Engineer: The target is preprotein translocase subunit SecA from Bacillaceae, possibly a single domain of it: MFVVYFFENKNLLLTQLLRHVPSVGEDLKIKGRKGKVSSVTNVEEQKFHVQIVLETVKKTTLVSAADNSKKKKR

The starting antibody Fv, with heavy (HC) and light (LC) chains each numbered sequentially, is: VH: EVQLQQSGAELVRAGSSVKMSCKASGYTFTIYDLNWVKQRPGQGLEWIGYIIPGLDLTKYNEKFKGKTTLTVDKSSSTAYMQLRSLTSEDSAVYFCARDGRYQYTSYLEYWGQGTTLTVSS VL: DIQMTQTTSSLSASLGDRVTISCRASQDIGGVLNWYQQKPDGTVKLLIYYADNLQSGVPSRFSGSGSGTDYSLTISNLEQEDIATYFCQQDYDTPYTFGGGTKLEIK

Computed backbone of the complex, before any changes:
């Protein structure tokens, strides 16, 4: 088992114990967020930091003056 | 079969501390997240946090960070939650729940039966 | 924090009916939405994970759907044992959060 820390830059997205460490260039979804593995670093025995470049996801917000309260965007 | 057996009901005085347990069986205790959830009548369900027993790594809901401590005893496959400085706001049912791992997610797959805590003044 | 809203707090239906329970997230949660059943005795179990995946051992009359911010739990052919409170919950981001629950009663 490997300890895998999934990061977007310095933001820790997820920590899990896995049988396999993801490979650089692999497409995956971390908590529903699609991305690609940009780097894999062995930081200690059986511990890995995996950097993910996430696809941009547009958020619905209430701060926009033009935004309708019922409008949603994916 | 995965089972989470929680400790019995607690009646404690305000200002004191309490420590409740969740004994796991039927899976490799060290691998999965063990979550804790609070339920007050009329307040719904609140996620307290989780611990990853194999790492002794915790994540807390900020609301509970000063209130709670999550620990494990790996040799007995038992998780513990300590609540301190008890008030009537802490009177609730507390659940432990082990996560599931579909597609790098962490849903609450198996639940304990709950521990009822009553805080008296 | 991501707020989860179940606008229907209680619902009454007849045996054999089809019921839909709605859940709305305050932002797009990418389908990372789960449904739980709490029986009157207080016991909780998982029904649906990741929007539409049926948990092992759960009857096929339960199904989930939705994406983005809007999600639904559907119960077809209601049975007496379906008397319970139903909660949605997101695990897209911490803190994980629950809807307020929908209490289902059968007449």
């Amino acid at each position: 088992m490997f300890v895998v820390y999934f990061f977007e830059n310095k933001n820790l997205l997820l920590t899990q114990l896995l049988r396999h460490v993801p490979s650089v260039g692999e497409d995956l979804k971390i908590k529903g967020r699609k991305g690609k593995v940009s780097s894999v670093t062995n930081v200690e025995e059986q511990k890995f930091h995996v950097q993910i470049v996430l696809e941009t996801v547009k958020k619905t917000t209430l701060v926009s003056a033009a935004d309708n309260s019922k409008k949603k965007k994916r | 079969e995965v089972q989470l057996q929680q400790s019995g009901a607690e009646l404690v005085r305000a200002g004191s501390s309490v420590k409740m347990s969740c004994k796991a069986s039927g899976y490799t205790f060290t691998i999965y997240d063990l979550n804790w959830v609070k339920q007050r009548p009329g307040q719904g369900l609140e996620w307290i946090g989780y611990i990853i027993p194999g790492l002794d790594l915790t994540k807390y809901n900020e609301k509970f960070k000063g209130k709670t401590t999550l620990t494990v005893d790996k040799s007995s496959s038992t998780a513990y939650m300590q609540l301190r400085s008890l008030t009537s706001e802490d009177s609730a049912v507390y659940f432990c729940a082990r996560d599931g791992r579909y597609q790098y997610t962490s849903y609450l797959e198996y639940w304990g039966q709950g521990t009822t805590l009553t805080v008296s003044s | 924090d991501i707020q989860m809203t179940q606008t229907t707090s209680s619902l009454s239906a007849s045996l054999g009916d089809r019921v839909t329970i709605s859940c709305r997230a305050s932002q797009d949660i990418g389908g990372v939405l789960n449904w739980y059943q709490q029986k009157p005795d207080g016991t909780v179990k998982l029904l649906i994970y990741y929007a539409d995946n049926l948990q092992s051992g759960v009857p096929s009359r339960f199904s989930g759907s939705g994406s983005g911010t809007d999600y639904s739990l559907t119960i077809s052919n209601l049975e007496q044992e379906d008397i319970a409170t139903y909660f949605c919950q997101q695990d897209y981001d911490t803190p994980y959060t629950f809807g307020g629950g929908t209490k289902l009663e059968i007449k």

Analyst: All structures and binding effects here come from computation, not measurement.

Engineer: What does HC I31N + LC Y92F do?

Analyst: Predicted affinity falls sharply. In the parent, HC I31 in CDR-H1 rests against target M1, and LC Y92 in CDR-L3 against target R33. The mutant has no reliable pose, and neither mutation can be singled out.

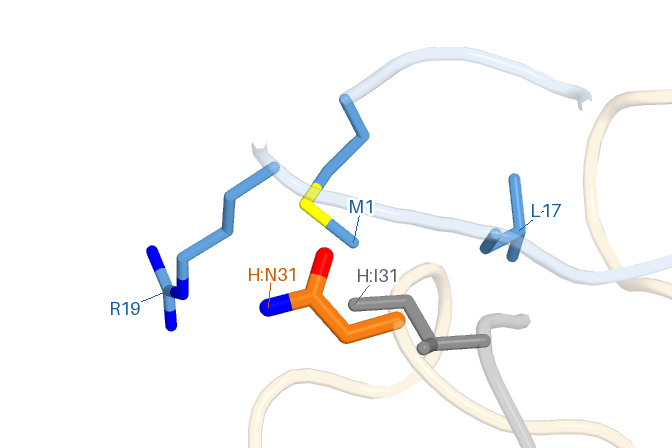
HC I31N near target M1, L17 and R19, with the old side chain gray, the new one orange and the target blue. In every panel, a dashed line is a polar contact in that particular model; the description keeps to bonds found in a majority of the models.

Engineer: And HC I31N + LC G30S?

Analyst: This pair is expected to reduce affinity. HC N31 still meets target M1, and LC S30 in CDR-L1 sits closer against target G32. But the pose shifts, separating HC I52 from target T15 and HC L55 from target L17, which may outweigh the gain.

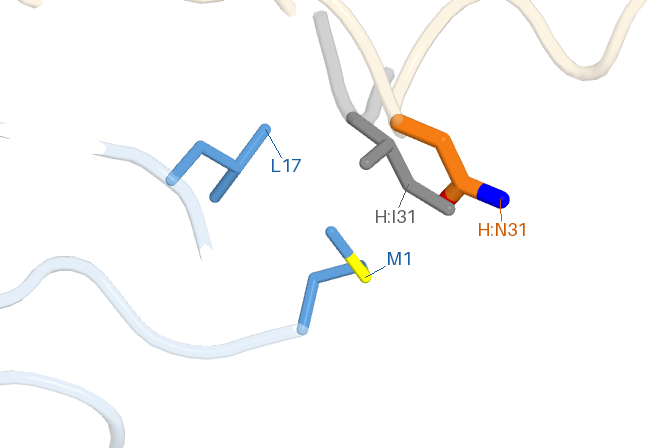
HC I31N near target M1 and L17.

Engineer: What about HC R101Y + Y104L, in CDR-H3?

Analyst: It is computed to be unfavorable. HC Y101 adds target T15 to its Q16 contact. HC L104 keeps the tyrosine's hydrophobic partners, target F6, L14, L28 and I30, and gains a backbone hydrogen bond to Q16. The pose shifts and neighboring loops trade contacts, leaving no clear cause.

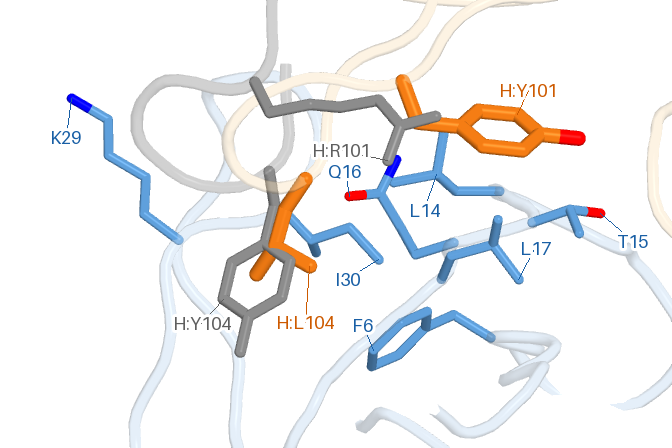
HC R101Y and Y104L among target F6, L14, T15, Q16 and I30.

Engineer: How does HC Y104G + LC Y92Q fare?

Analyst: Predicted affinity falls steeply, and no dependable pose emerges. Glycine removes the ring that fills the target's hydrophobic patch, a plausible cost, though the aromatic contact with target R33 is altered too.

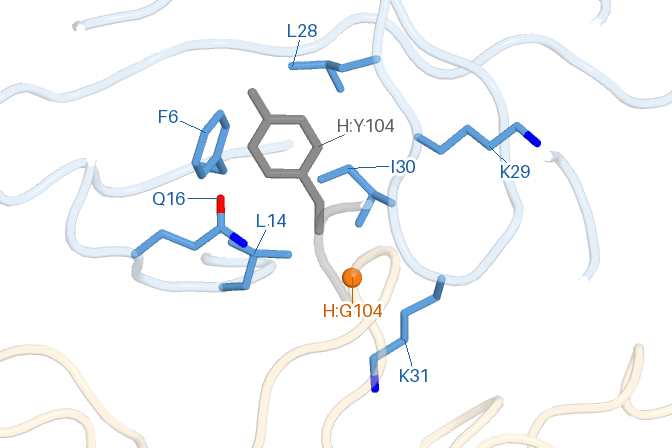
HC Y104G beside target F6, L14, L28 and I30.

Engineer: What about LC D91N alone?

Analyst: It is computed to be strongly unfavorable, with no convincing pose. LC D91 only grazes target K31. Losing a negative charge near that lysine might matter in this parent, but so faint a contact explains little.

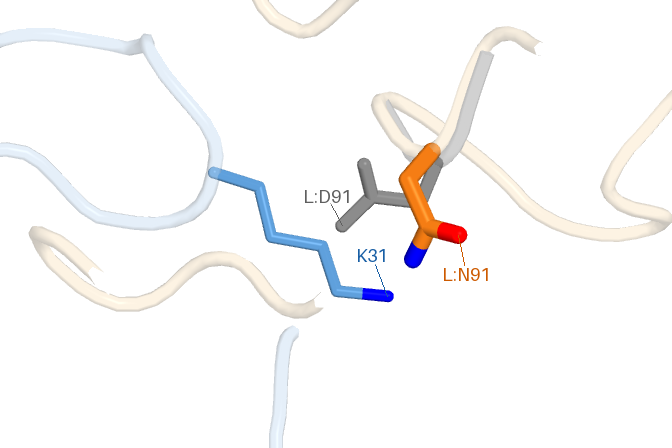
LC D91N near target K31.

Engineer: And HC I52A + R101Q?

Analyst: Predicted affinity rises, making this the new parent. HC Q101 keeps the contact with target Q16 and hydrogen-bonds to the backbone of T15 and L17, as an amide is well suited to do. In CDR-H2, HC A52 gives up packing on target T15, while HC D33 gains a hydrogen bond to it in the shifted pose. The smaller residue may make room, but the two mutations share the credit.

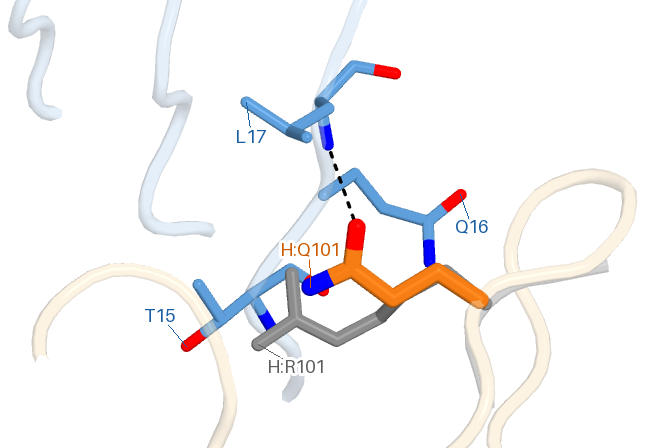
HC R101Q beside target T15, Q16 and L17.

Engineer: What does HC I31N do on its own here?

Analyst: It is expected to enhance affinity and is carried forward. HC I31 now lies against target V3 and L17, and asparagine retains only V3, so the contacts don't explain the gain. The earlier I31N mutants had a different parent and a second mutation each.

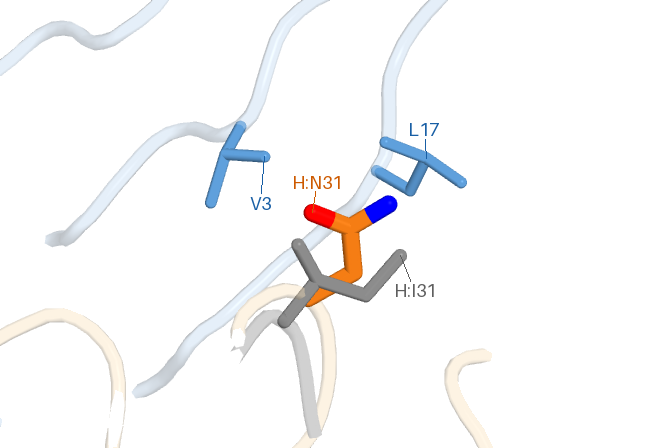
HC I31N beside target V3 and L17.

Engineer: What about LC D52W, in CDR-L2?

Analyst: Predicted affinity falls a long way. The aspartate has no stable target contact, and the tryptophan merely brushes target L62 in a different pose. The large ring may favor a poorer docking arrangement.

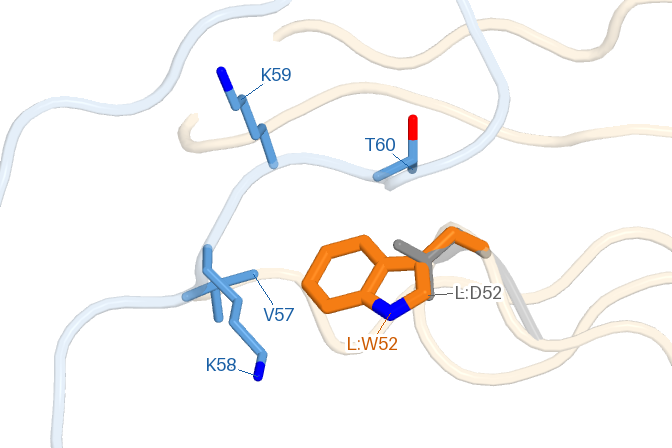
LC D52W near target V57, K58, K59 and T60.

Engineer: And HC A52F + LC Y92I?

Analyst: That is computed to be highly unfavorable, without a trustworthy pose. Phenylalanine may crowd the spot where HC A52 skims target L12, while isoleucine removes the flat ring lying on target G32 and R33. Either could be responsible.

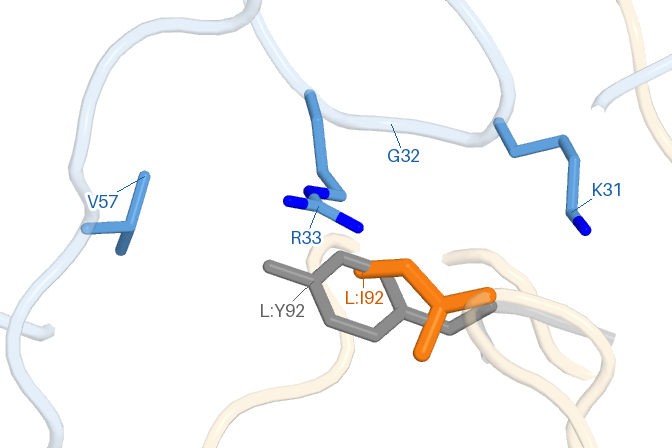
LC Y92I near target K31, G32 and R33.

Engineer: How about HC Y50I + D99W?

Analyst: The pair is expected to reduce affinity. HC W99 packs against target L14, where the aspartate only skirted T15, but HC I50 loses the tyrosine's hydrogen bond to the target L12 backbone. The pose shifts, HC K59 takes over that bond and LC D91 pairs with target K31, apparently without making up the loss.

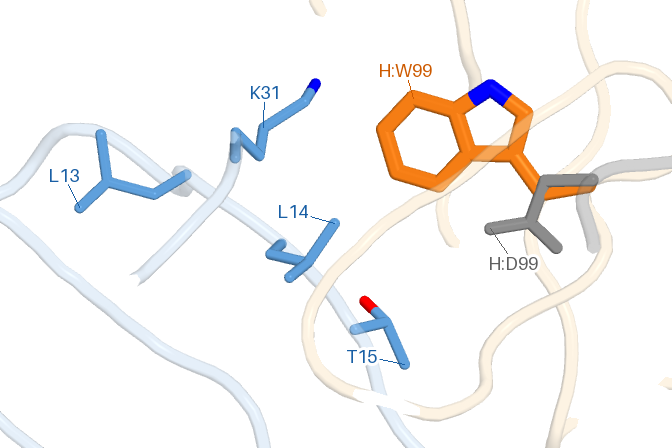
HC D99W beside target L13, L14, T15 and K31.

Engineer: What happens with HC L55G?

Analyst: Predicted affinity is essentially unchanged, so the parent stays. The leucine's packing on target Y5 and L12 disappears, but the backbones of HC G54 and G55 hydrogen-bond to Y5, and G54 also to target K47. These bonds may offset the lost packing.

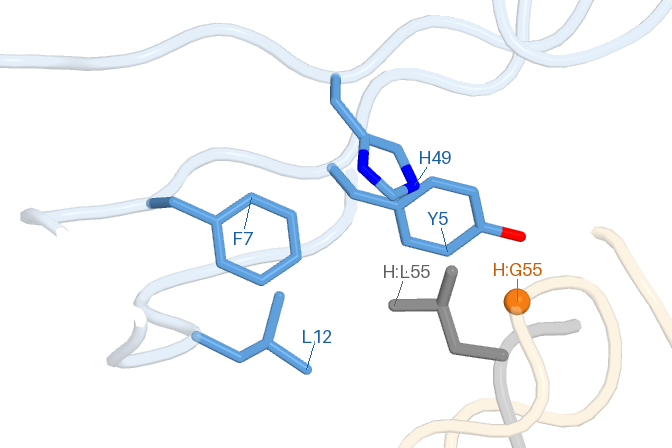
HC L55G near target Y5, F7, L12 and H49.

Engineer: And HC Q101L?

Analyst: Predicted affinity falls. Leucine packs against target Q16 and L17 but cannot make glutamine's hydrogen bonds to the T15 and L17 backbone. This single mutation suggests that those bonds are worth more than added hydrophobic contact.

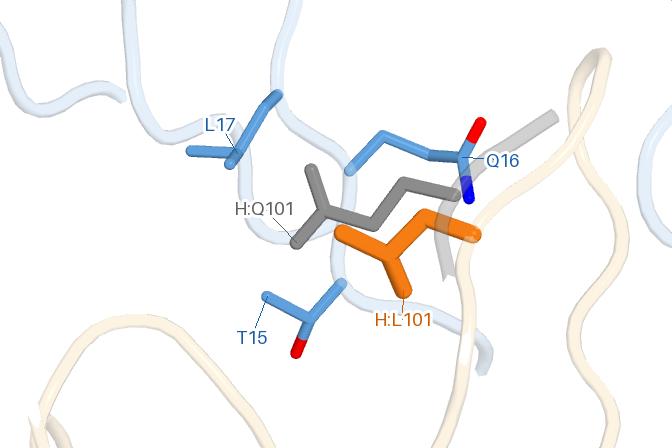
HC Q101L beside target T15, Q16 and L17.

Engineer: What about HC S106T + LC V32I?

Analyst: It is expected to reduce affinity greatly, and the pose becomes uncertain. HC S106 lightly touches target L14, as LC V32 does target K31 and G32. Each mutation adds just one carbon, so space may be tight at one or both sites.

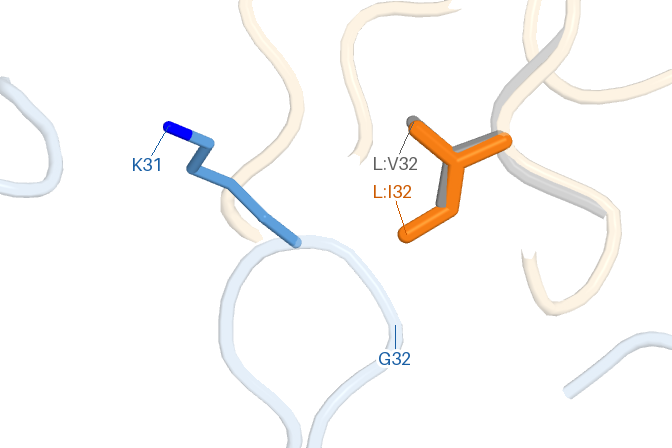
LC V32I near target K31 and G32.

Engineer: And LC D91N + Y92F?

Analyst: Together they are computed to be favorable and give the new parent. LC N91 still grazes target K31, and LC F92 covers target G32 and R33 as tyrosine did, so the hydroxyl seems dispensable here. These contacts don't account for the improvement. Both mutations appeared in much poorer mutants of the starting design, so context evidently matters.

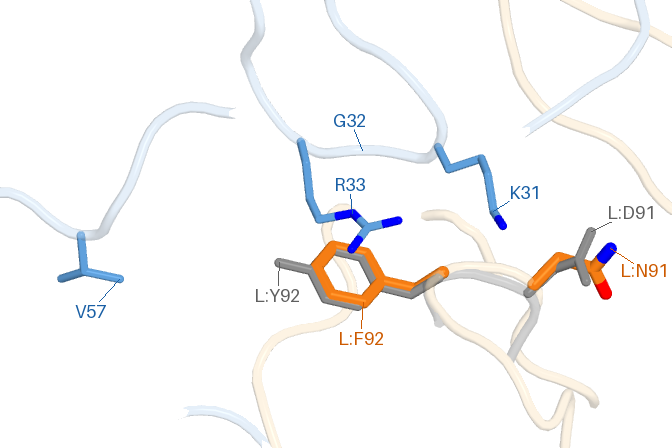
LC D91N and Y92F beside target K31, G32 and R33.

Engineer: What does HC L55S + L57Y do?

Analyst: Predicted affinity falls heavily. Both CDR-H2 leucines pack on target L12 in the parent, and HC L55 also on target Y5. The mutant docks differently, with HC S55 just reaching target K58 and HC Y57 against target R33. Changing both leucines probably removes an anchor.

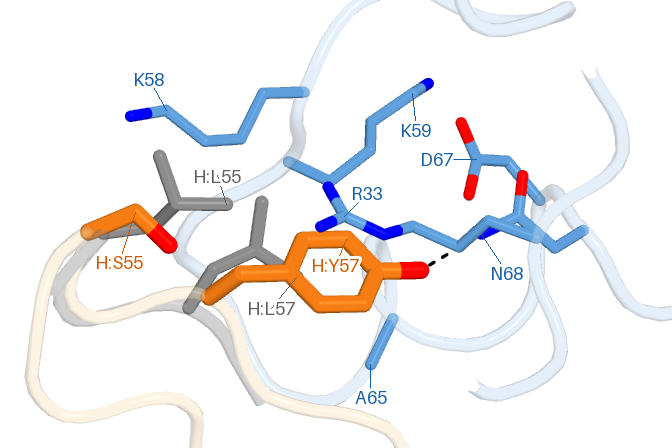
HC L55S and L57Y near target R33, K58 and K59.

Engineer: How about HC Y32D + L55V?

Analyst: This is computed to be unfavorable. HC D32 loses the tyrosine's faint contact with target L17, and the shorter HC V55 reaches target Y5 but not L12. A salt bridge from LC D93 to target R33 also disappears, so several losses may contribute.

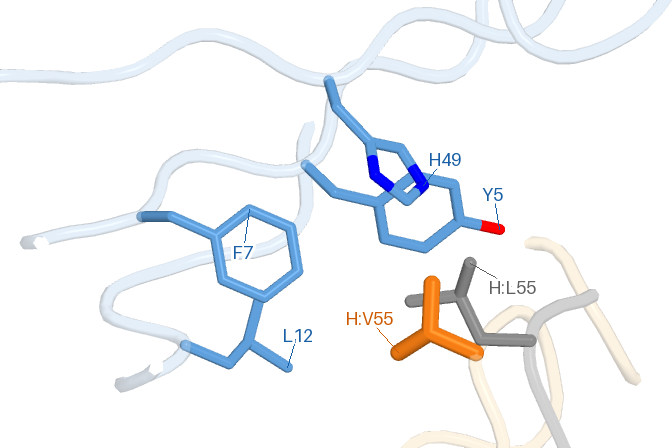
HC L55V near target Y5, F7, L12 and H49.

Engineer: And HC L55I + LC D93P?

Analyst: It is expected to reduce affinity. HC I55 preserves the packing on target Y5 and L12, but LC P93 cannot form the salt bridge to target R33, and LC V32 comes away from target K31. The proline is the likelier cause, though it isn't isolated.

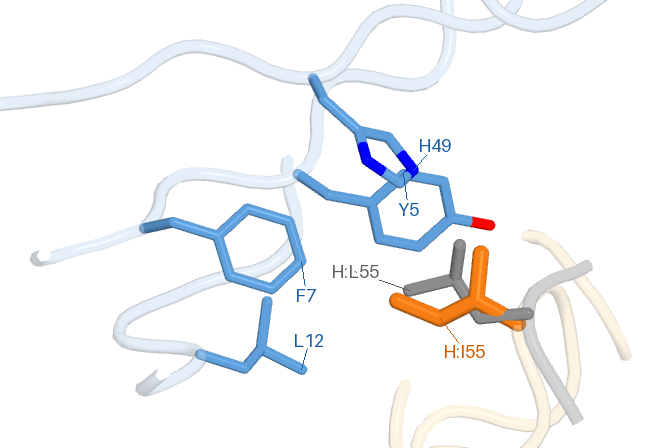
HC L55I near target Y5, F7, L12 and H49.

Engineer: Which design is best overall?

Analyst: The one carrying HC I31N + I52A + R101Q and LC D91N + Y92F. Its predicted affinity is far above the start's, and its interface is modelled with confidence: VH: EVQLQQSGAELVRAGSSVKMSCKASGYTFTNYDLNWVKQRPGQGLEWIGYIAPGLDLTKYNEKFKGKTTLTVDKSSSTAYMQLRSLTSEDSAVYFCARDGQYQYTSYLEYWGQGTTLTVSS VL: DIQMTQTTSSLSASLGDRVTISCRASQDIGGVLNWYQQKPDGTVKLLIYYADNLQSGVPSRFSGSGSGTDYSLTISNLEQEDIATYFCQQNFDTPYTFGGGTKLEIK

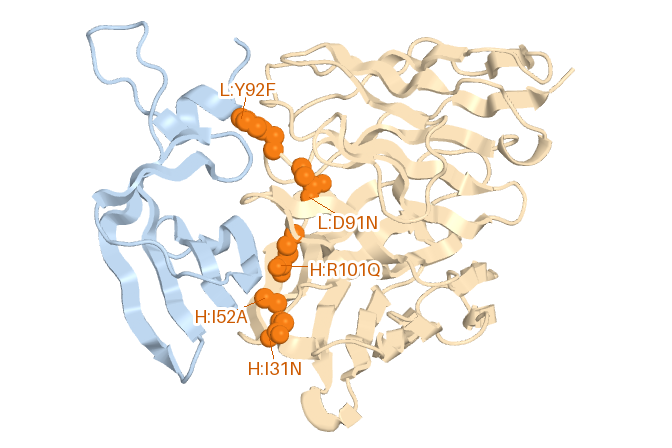
The final complex, with the target pale blue, the binder pale orange and the mutated side chains as orange spheres.

Engineer: What does this target want from a binder?

Analyst: The predictions favor a large hydrophobic side chain at HC 104, where tyrosine covers target F6, L18, L28 and I30, with backbone hydrogen bonds to Q16 and K31. Along the target strand from L12 to L17 they favor polar partners: HC Q101 and Y50 for its backbone, HC D33 for T15, and the HC T105 backbone for Q16. HC N31 sits against target V3, and leucines at HC 55 and 57 cover target Y5 and L12, although glycine is tolerated at 55.

At the target's K31–R33 turn, they favor an aromatic ring at LC 92, alongside LC N91, an acidic LC 93 for R33, and LC V32 and Y96 against K31. They disfavor leucine at HC 101, tryptophan at LC 52 and replacing both CDR-H2 leucines. Less certainly, because these come from paired mutants, they disfavor glycine at HC 104, proline at LC 93 and added bulk at HC 52, HC 106 or LC 32.